Side-Chain Requirements of a Minibinder for an Actinomycete Transcriptional Regulator

The site considered here, on a predicted transcriptional regulator from Actinomycetes, poses a problem of mixed chemistry. Its helices, strands and loops present several arginines, interspersed with small polar groups and with aromatic and aliphatic side chains. A binder must cover nonpolar surface while compensating any charged or polar group that it removes from water. All structures and outcomes described below are a computational model's assessment of the interface, and none has been measured.

The target sequence is: MRTAPSVTPALSPHDTHEHHDHPEVGPAHRDLIAQVLDTWSLQVLAELCDRPSRFNELRRAIPAVTQKSLTATLRRLERNGVVAREVVATRPVAVRYSITPLGKTFREPVDALLAWTTAHMADVEQAREAFDDATDAEHDVR

The starting minibinder, of 68 residues, is: SKKYEYFRKVFKKIGKFFESKGNYKLAKIAYEVLEYVEENPKQDTDEVINDYMQLAGDAIDDFDFNVQ

Here is the predicted structure of the unmutated complex.
């Protein structure tokens, strides 16, 4: 007398069917993201959001960066329109970097990414630990 | 000081480098920097070198900083 299988009705699909636009992640977009989101670019942008800065002020604020890396980073950010370089004195000559209006529009996406890393670093580290432990257990064969 | 003597040699060579390239504006500024530091011996020469390099941009990329 045990017999009838229970029937579980399928959930109805929600009526959220489509999105209007999906940004493409093409080579040009990936190249721009890579150029403006690297380690030195983020640290330079953080400093310039606080105030315009001369080259040696940036070097002191970012002790790990080499002169070559900072120069290359500033040129790249200038080329992408994110920072501006300005001569601010002539006796002796002095050069100052500042964030541009375009660069200011970039601050919100950068801040959102950094906030996400701060809020979720522990979760990411736990996931890494679990992955690494599972990998070690697979390797530990008797 | 040894920092000051290095600074003097480098900026004299920078001046001649830009003269040889026909960039008389950057050459003149290099010589003006030499004059300023002579008049202001407490000036941080590393700061001045770095600011001049940022002013010169890629025009100074071929300059050989090995002096002595």
């Amino acid at each position: 007398m045990r017999t009838a299988p229970s029937v579980t009705p399928a959930l109805s699909p929600h009526d959220t069917h489509e999105h209007h636009d999906h940004p493409e992640v093409g080579p040009a977009h990936r190249d721009l993201i890579a150029q403006v989101l690297d380690t030195w670019s983020l640290q330079v942008l953080a400093e310039l959001c606080d105030r315009p800065s001369r080259f040696n002020e940036l070097r002191r604020a970012i002790p790990a960066v080499t002169q070559k890396s900072l120069t290359a980073t500033l040129r790249r950010l200038e080329r992408n329109g994110v920072v501006a370089r300005e001569v601010v004195a002539t006796r002796p000559v002095a050069v100052r970097y500042s964030i541009t209006p375009l660069g200011k529009t970039f601050r919100e996406p950068v801040d959102a990414l950094l906030a996400w890393t701060t809020a979720h670093m522990a979760d990411v580290e736990q996931a890494r630990e679990a992955f690494d432990d599972a990998t070690d257990a697979e390797h530990d064969v008797r | 000081s040894k920092k000051y003597e290095y600074f003097r040699k480098v900026f004299k060579k920078i001046g001649k480098f830009f003269e040889s390239k026909g960039n008389y504006k950057l050459a003149k500024i290099a010589y003006e920097v030499l004059e300023y530091v002579e008049e202001n011996p407490k000036q941080d020469t590393d700061e001045v070198i770095n600011d001049y390099m940022q002013l010169a941009g890629d025009a100074i990329d071929d300059f050989d900083f090995n002096v002595q």

In the starting model, helix 3 of the binder makes most of the contacts, helix 2 meets the target loop bearing Arg91 and Pro92, and the loop after helix 3 reaches target Arg75. Each round compares a binder variant with the parent sequence, meaning the best design up to that point, and only substitutions that improve on the parent are carried forward.

(1) Met53Ala and Gln54Lys, made together in helix 3, are predicted to be strongly deleterious. In the parent, Met53 only grazes target Gln67, whereas Gln54 lies against target Phe55 and Val95 and hydrogen-bonds to Thr71 and Tyr97. The variant cannot be placed reliably on the target, so its contacts are unknown. Lysine may be a poor replacement for a neutral amide on so basic a surface, but the effects of the two substitutions cannot be separated.

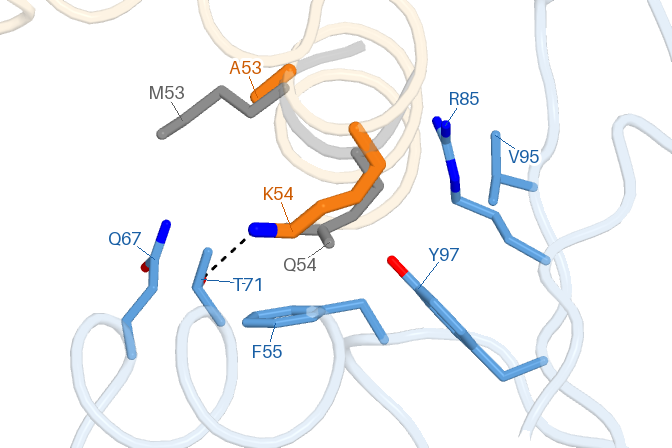
Gln54Lys and Met53Ala, with old side chains in gray, new ones in orange, and target Phe55, Gln67, Thr71, Arg85, Val95 and Tyr97 in blue. The close-ups each come from a single predicted structure, whose polar contacts are dashed; only those that persist from model to model count as bonds in the text.

(2) Glu47Leu, in helix 3, gives a poorer predicted binder. Glutamate makes only marginal contact with target Arg54 and Asn56, while leucine rests against Asn56, and the salt bridge to target Arg91 passes from binder Glu39 to Glu32. The added packing apparently fails to repay the loss of a negative charge near the target's arginines.

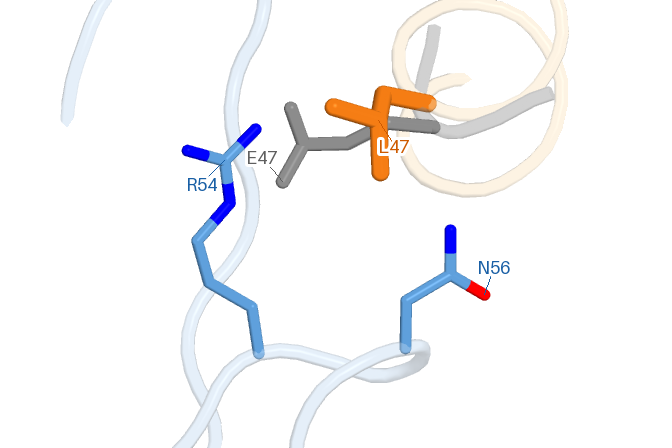
Glu47Leu beside target Arg54 and Asn56.

(3) Ile29Thr in helix 2 and Asp58Pro in the loop after helix 3 are jointly predicted to be beneficial. Both positions move from glancing contact to packing, Thr29 against target Val93 and Pro58 against target Arg75. Proline may also steady the loop by restricting its backbone, although neither substitution can be credited alone. Both enter the parent sequence.

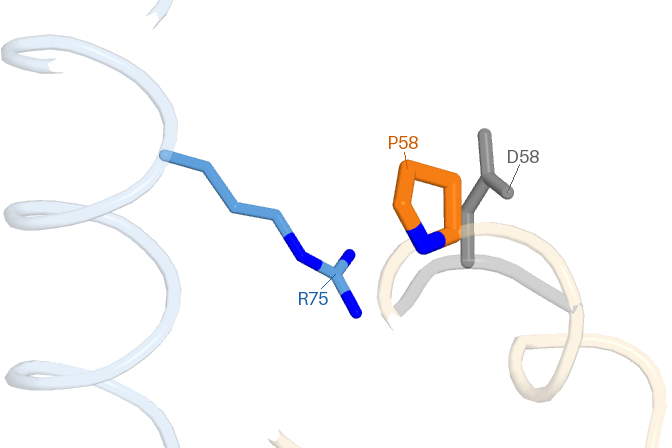
Asp58Pro beside target Arg75.

(4) Gln54Tyr, in helix 3, yields a far poorer predicted binder. No dependable arrangement of the complex emerges to replace the one in which glutamine hydrogen-bonds to target Thr71 and Tyr97. A bulky, rigid phenol probably cannot fit where a slender amide, able both to donate and to accept hydrogen bonds, lies against target Phe55 and Val95.

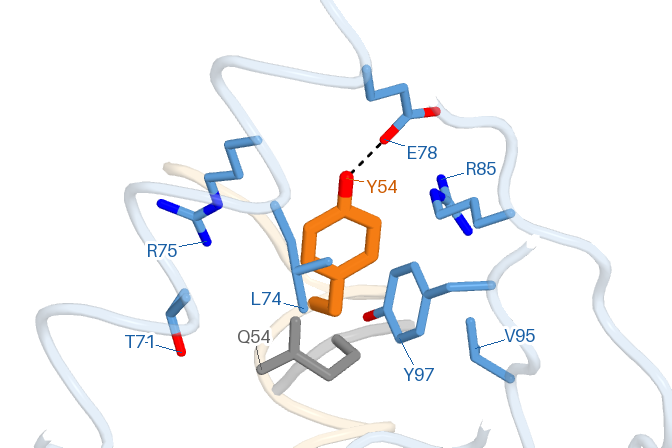
Gln54Tyr among target Thr71, Leu74, Arg75, Glu78, Arg85, Val95 and Tyr97.

(5) The loop substitution Asp61Trp is predicted to be highly deleterious. Aspartate forms a salt bridge with target Arg75, whereas tryptophan finds no lasting partner. More distant contacts also disappear, including those of binder Thr29 with target Val93 and binder Glu39 with target Arg91. This pattern suggests that the ion pair helps to orient the whole binder.

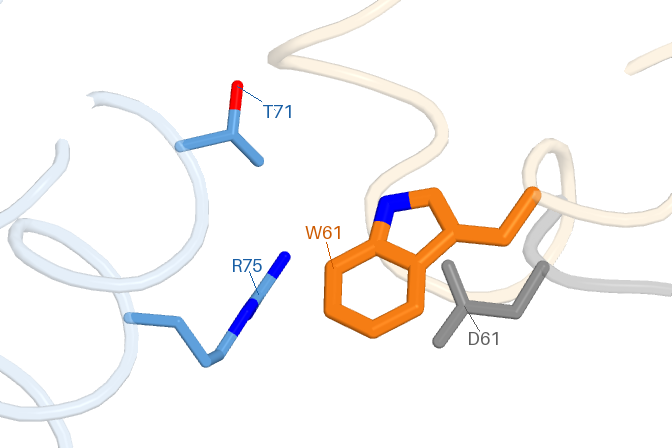
Asp61Trp with target Thr71 and Arg75.

(6) With Asp51Pro in helix 3, the design becomes a much poorer predicted binder. Aspartate engages three target residues, through a salt bridge to Arg54, a hydrogen bond to Asn56 and packing against Ala94; proline contacts only Val93. Besides removing the carboxylate, proline lacks a backbone amide hydrogen and may distort the helix that carries most of the interface.

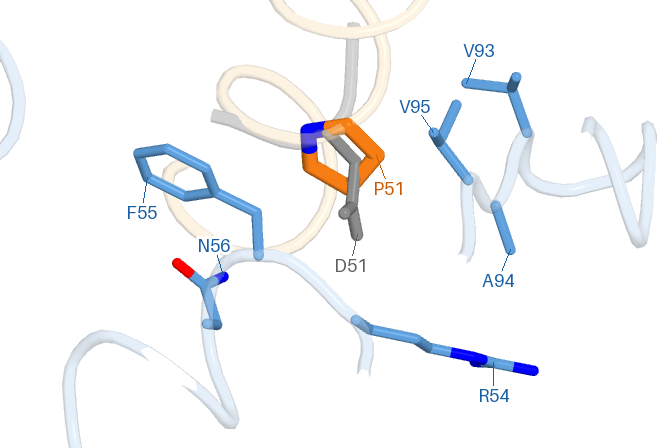
Asp51Pro with target Arg54, Phe55, Asn56, Val93, Ala94 and Val95.

(7) Gly57Asp, just beyond helix 3, is predicted to be deleterious. The glycine backbone hydrogen-bonds to target Arg75. Aspartate instead forms a salt bridge with that arginine, touches target Thr71 and makes a backbone hydrogen bond to target Arg85. Meanwhile, target Arg91 loses binder Tyr36 and Glu39, pairs with Glu32 and comes close to the like charge of binder Lys28. The local gains seem to be outweighed by this rearrangement along helix 2.

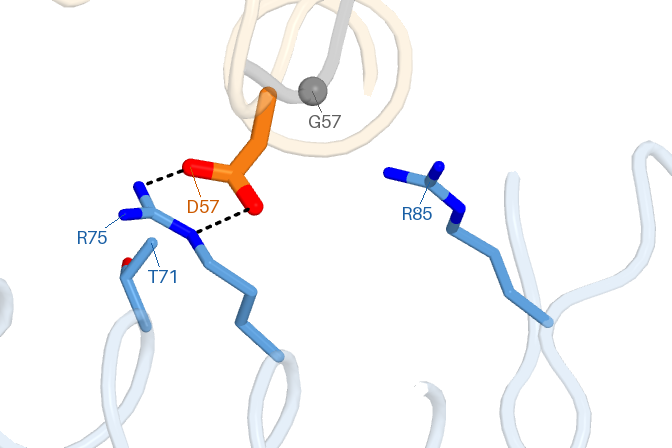
Gly57Asp with target Thr71, Arg75 and Arg85.

(8) Combining Val37Leu in helix 2 with Glu47Tyr in helix 3 produces a poorer predicted binder. Position 37 has no persistent target contact in either form. In this parent, Glu47 makes a salt bridge to target Arg60 and a backbone hydrogen bond to target Asn56. Tyrosine spreads over target Arg54, Asn56 and Glu57 but offers Arg60 only a hydrogen bond. The lost charge is a plausible cause, though an effect of Leu37 within the binder is not excluded.

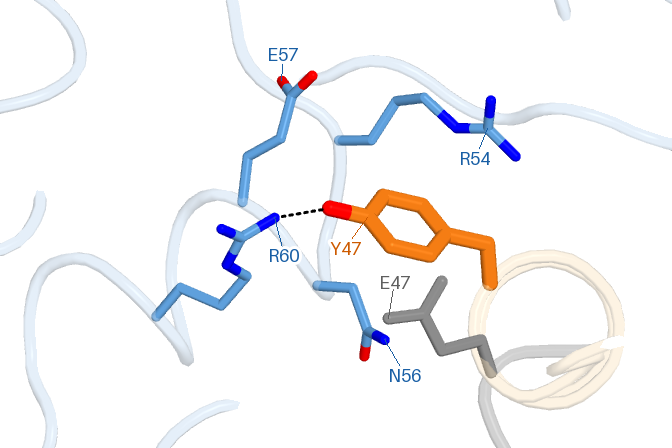
Glu47Tyr with target Arg54, Asn56, Glu57 and Arg60.

(9) Leu55Ile, in helix 3, is predicted to be strongly deleterious. Both isomers lie against target Val93, so the local contacts do not explain the size of the effect. Elsewhere, target Arg91 again exchanges binder Tyr36 and Glu39 for Glu32. Branching at the beta carbon, close to the backbone, may alter how the helices sit on the target.

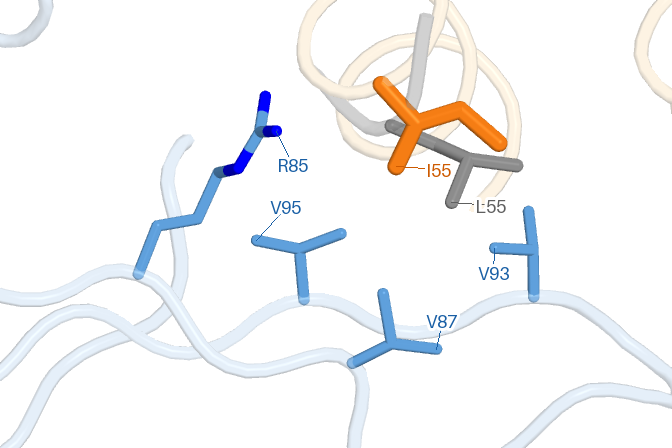
Leu55Ile with target Arg85, Val87, Val93 and Val95.

(10) The helix 3 pair Asn50Asp and Gln54Met makes a poorer predicted binder. Position 50 stays against target Phe55, but its hydrogen bond moves from target Asn56 to Gln67. Methionine fits among target Phe55, Thr71, Val95 and Tyr97, yet reproduces neither side-chain hydrogen bond of glutamine. Filling this space is probably insufficient without polar pairing, although Asp50 may share responsibility.

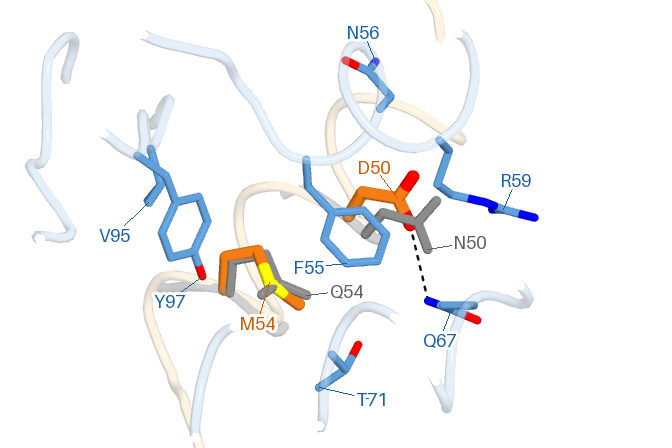
Gln54Met and Asn50Asp with target Phe55, Asn56, Gln67, Thr71, Val95 and Tyr97.

(11) Glu47Tyr, now made alone, is predicted to be deleterious. Packing against target Asn56 persists, but the salt bridge to target Arg60 becomes a hydrogen bond, and Asn56 loses its hydrogen bonds to both the position 47 backbone and binder Asp51. Tyrosine is therefore unfavorable even without Val37Leu, consistent with a preference for an acidic residue here.

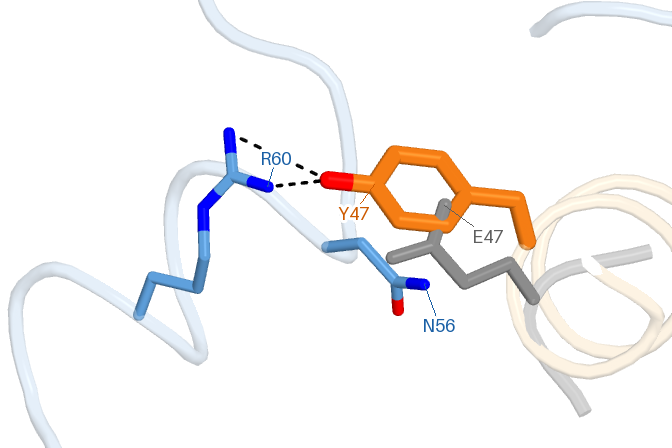
Glu47Tyr beside target Asn56 and Arg60.

(12) Asp51Ser, in helix 3, results in a far poorer predicted binder. Serine touches target Val93 but gives up the interactions with target Arg54, Asn56 and Ala94, and binder Gln54 loses its hydrogen bond to target Thr71. Since serine retains the backbone amide hydrogen that proline lacks, the missing carboxylate is the simplest explanation for both results at this position.

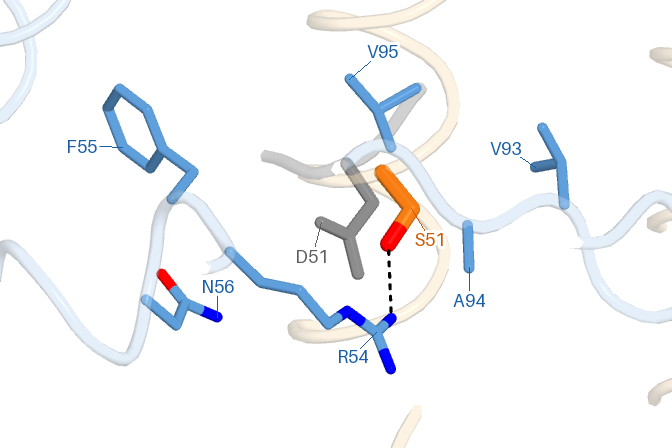
Asp51Ser with target Arg54, Phe55, Asn56, Val93, Ala94 and Val95.

(13) Met53Ile, in helix 3, gives a better predicted binder. Either side chain merely brushes target Gln67, and binder Thr29 ceases to pack against target Val93, so the contacts do not account for the gain. A less flexible hydrophobic residue might improve the binder's internal packing. Ile53 is retained in the parent sequence.

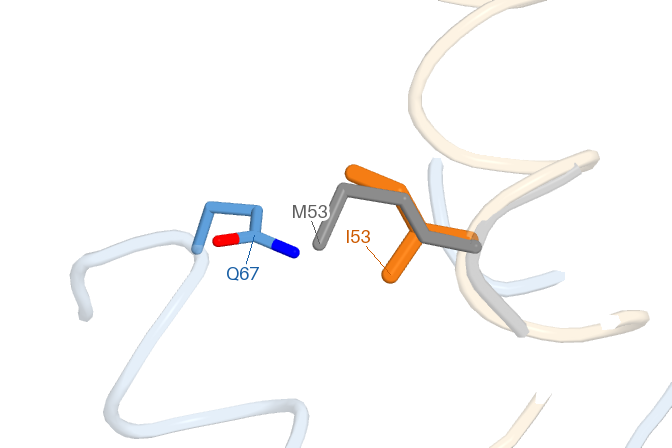
Met53Ile beside target Gln67.

(14) Together, Ile53His and Leu55Ile in helix 3 are predicted to be deleterious. Histidine gains a hydrogen bond to target Gln67, and Ile55 reaches target Val95 as well as Val93, but the binder Gly57 backbone loses its bond to target Arg75. Leu55Ile was unfavorable alone and may be so here, which leaves the contribution of histidine unresolved.

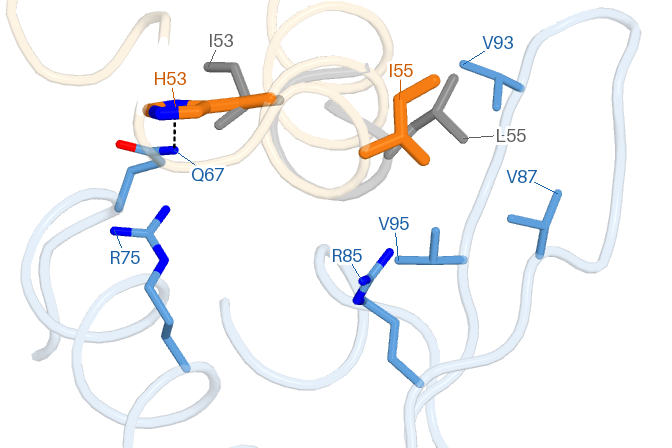
Leu55Ile and Ile53His with target Gln67, Arg75, Arg85, Val87, Val93 and Val95.

(15) The helix 3 variant Glu47Pro is a poorer predicted binder. Proline only skirts target Arg54 and Asn56, forfeiting the salt bridge to target Arg60 along with the packing and backbone hydrogen bond to Asn56. Binder Thr29 and Tyr52 gain contact with target Val93 without offsetting the loss. As with leucine and tyrosine, removal of the charge is a likely cause.

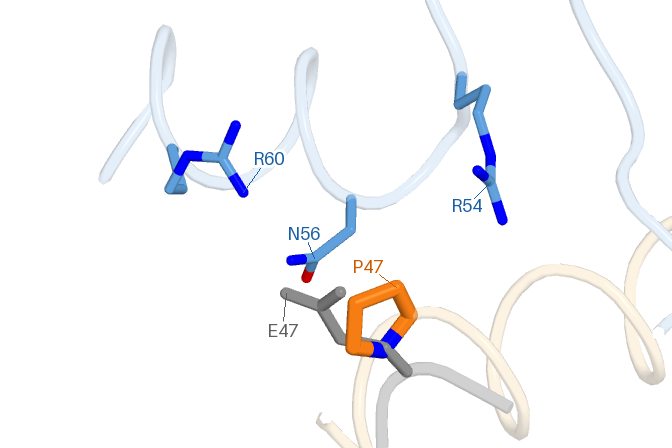
Glu47Pro with target Arg54, Asn56 and Arg60.

(16) Val33Asn, in helix 2, is predicted to be beneficial. Valine scarcely reaches target Val93, whereas asparagine hydrogen-bonds to the target backbone at Thr90 and Val93 and nestles against Pro92 and Val93. Binder Glu35 also gains a salt bridge to target Arg91, and binder Leu55 extends its packing to target Val87. The amide appears to secure the target loop by satisfying backbone groups to which a hydrocarbon cannot bond. Asn33 joins the parent sequence.

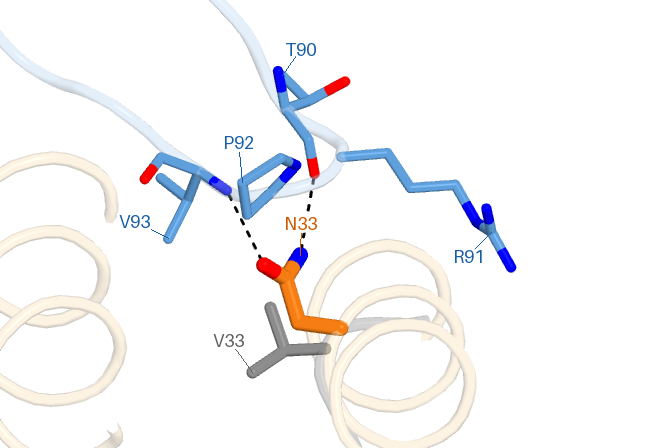
Val33Asn with target Thr90, Arg91, Pro92 and Val93.

(17) Thr29Ile in helix 2 and Gln43Met in the following loop are together predicted to be roughly neutral. Faint contacts become packing interactions, of Ile29 with target Thr90 and of Met43 with target Pro92. Extra nonpolar contact here seems to add little, unless the two effects cancel, and the parent sequence is unchanged.

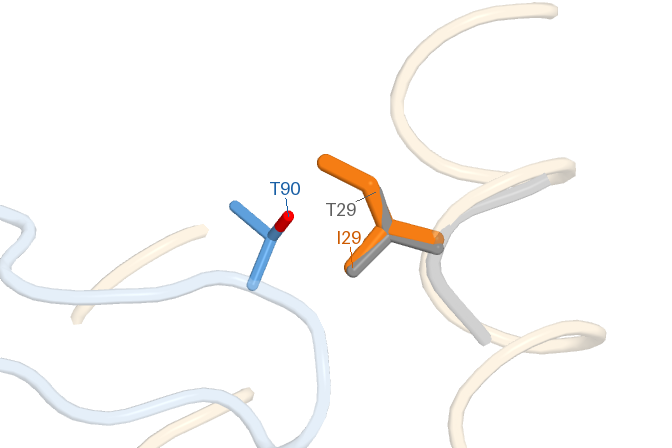
Thr29Ile beside target Thr90.

The best design overall is that of round 16, which carries Ile29Thr, Val33Asn, Met53Ile and Asp58Pro. It is a far better predicted binder than the starting design, and its interface is modelled with confidence.

Its sequence is: SKKYEYFRKVFKKIGKFFESKGNYKLAKTAYENLEYVEENPKQDTDEVINDYIQLAGPAIDDFDFNVQ

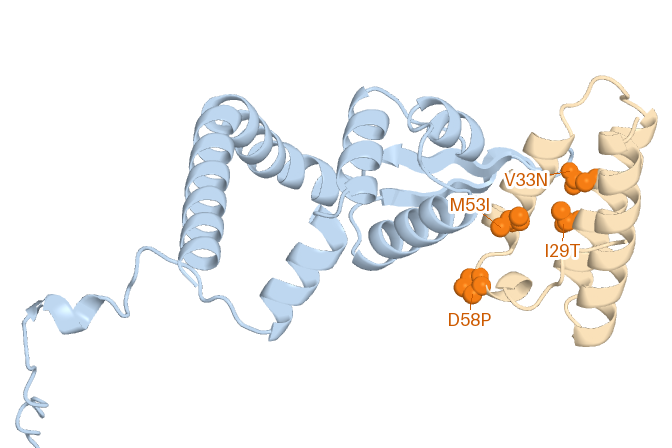
The whole final complex, with the target in pale blue, the binder in pale orange and side chains that differ from the start as orange spheres.

The predictions favor a binder whose helix 3 presents closely fitted polar groups. Gln54 supplies an amide to target Thr71 and Tyr97, Asn50 hydrogen-bonds to target Asn56, and Leu55 covers target Val87 and Val93. Carboxylates are preferred at binder positions 47 and 51, both paired with target Arg54 in the final model, and at position 61, paired with target Arg75. On helix 2, Asn33 bonds to the target loop's backbone while Glu35, Tyr36 and Glu39 engage target Arg91. Ile53 and Gly57 are also favored in the binder, as are Thr29 and Pro58 when introduced as a pair.

The predictions disfavor removing the acids at binder positions 47, 51 and 61, replacing the amide at 54, introducing beta branching at 55, and placing aspartate at 57. On this target, additional packing or a new ion pair is not expected to help when it displaces the polar interactions that already position the binder.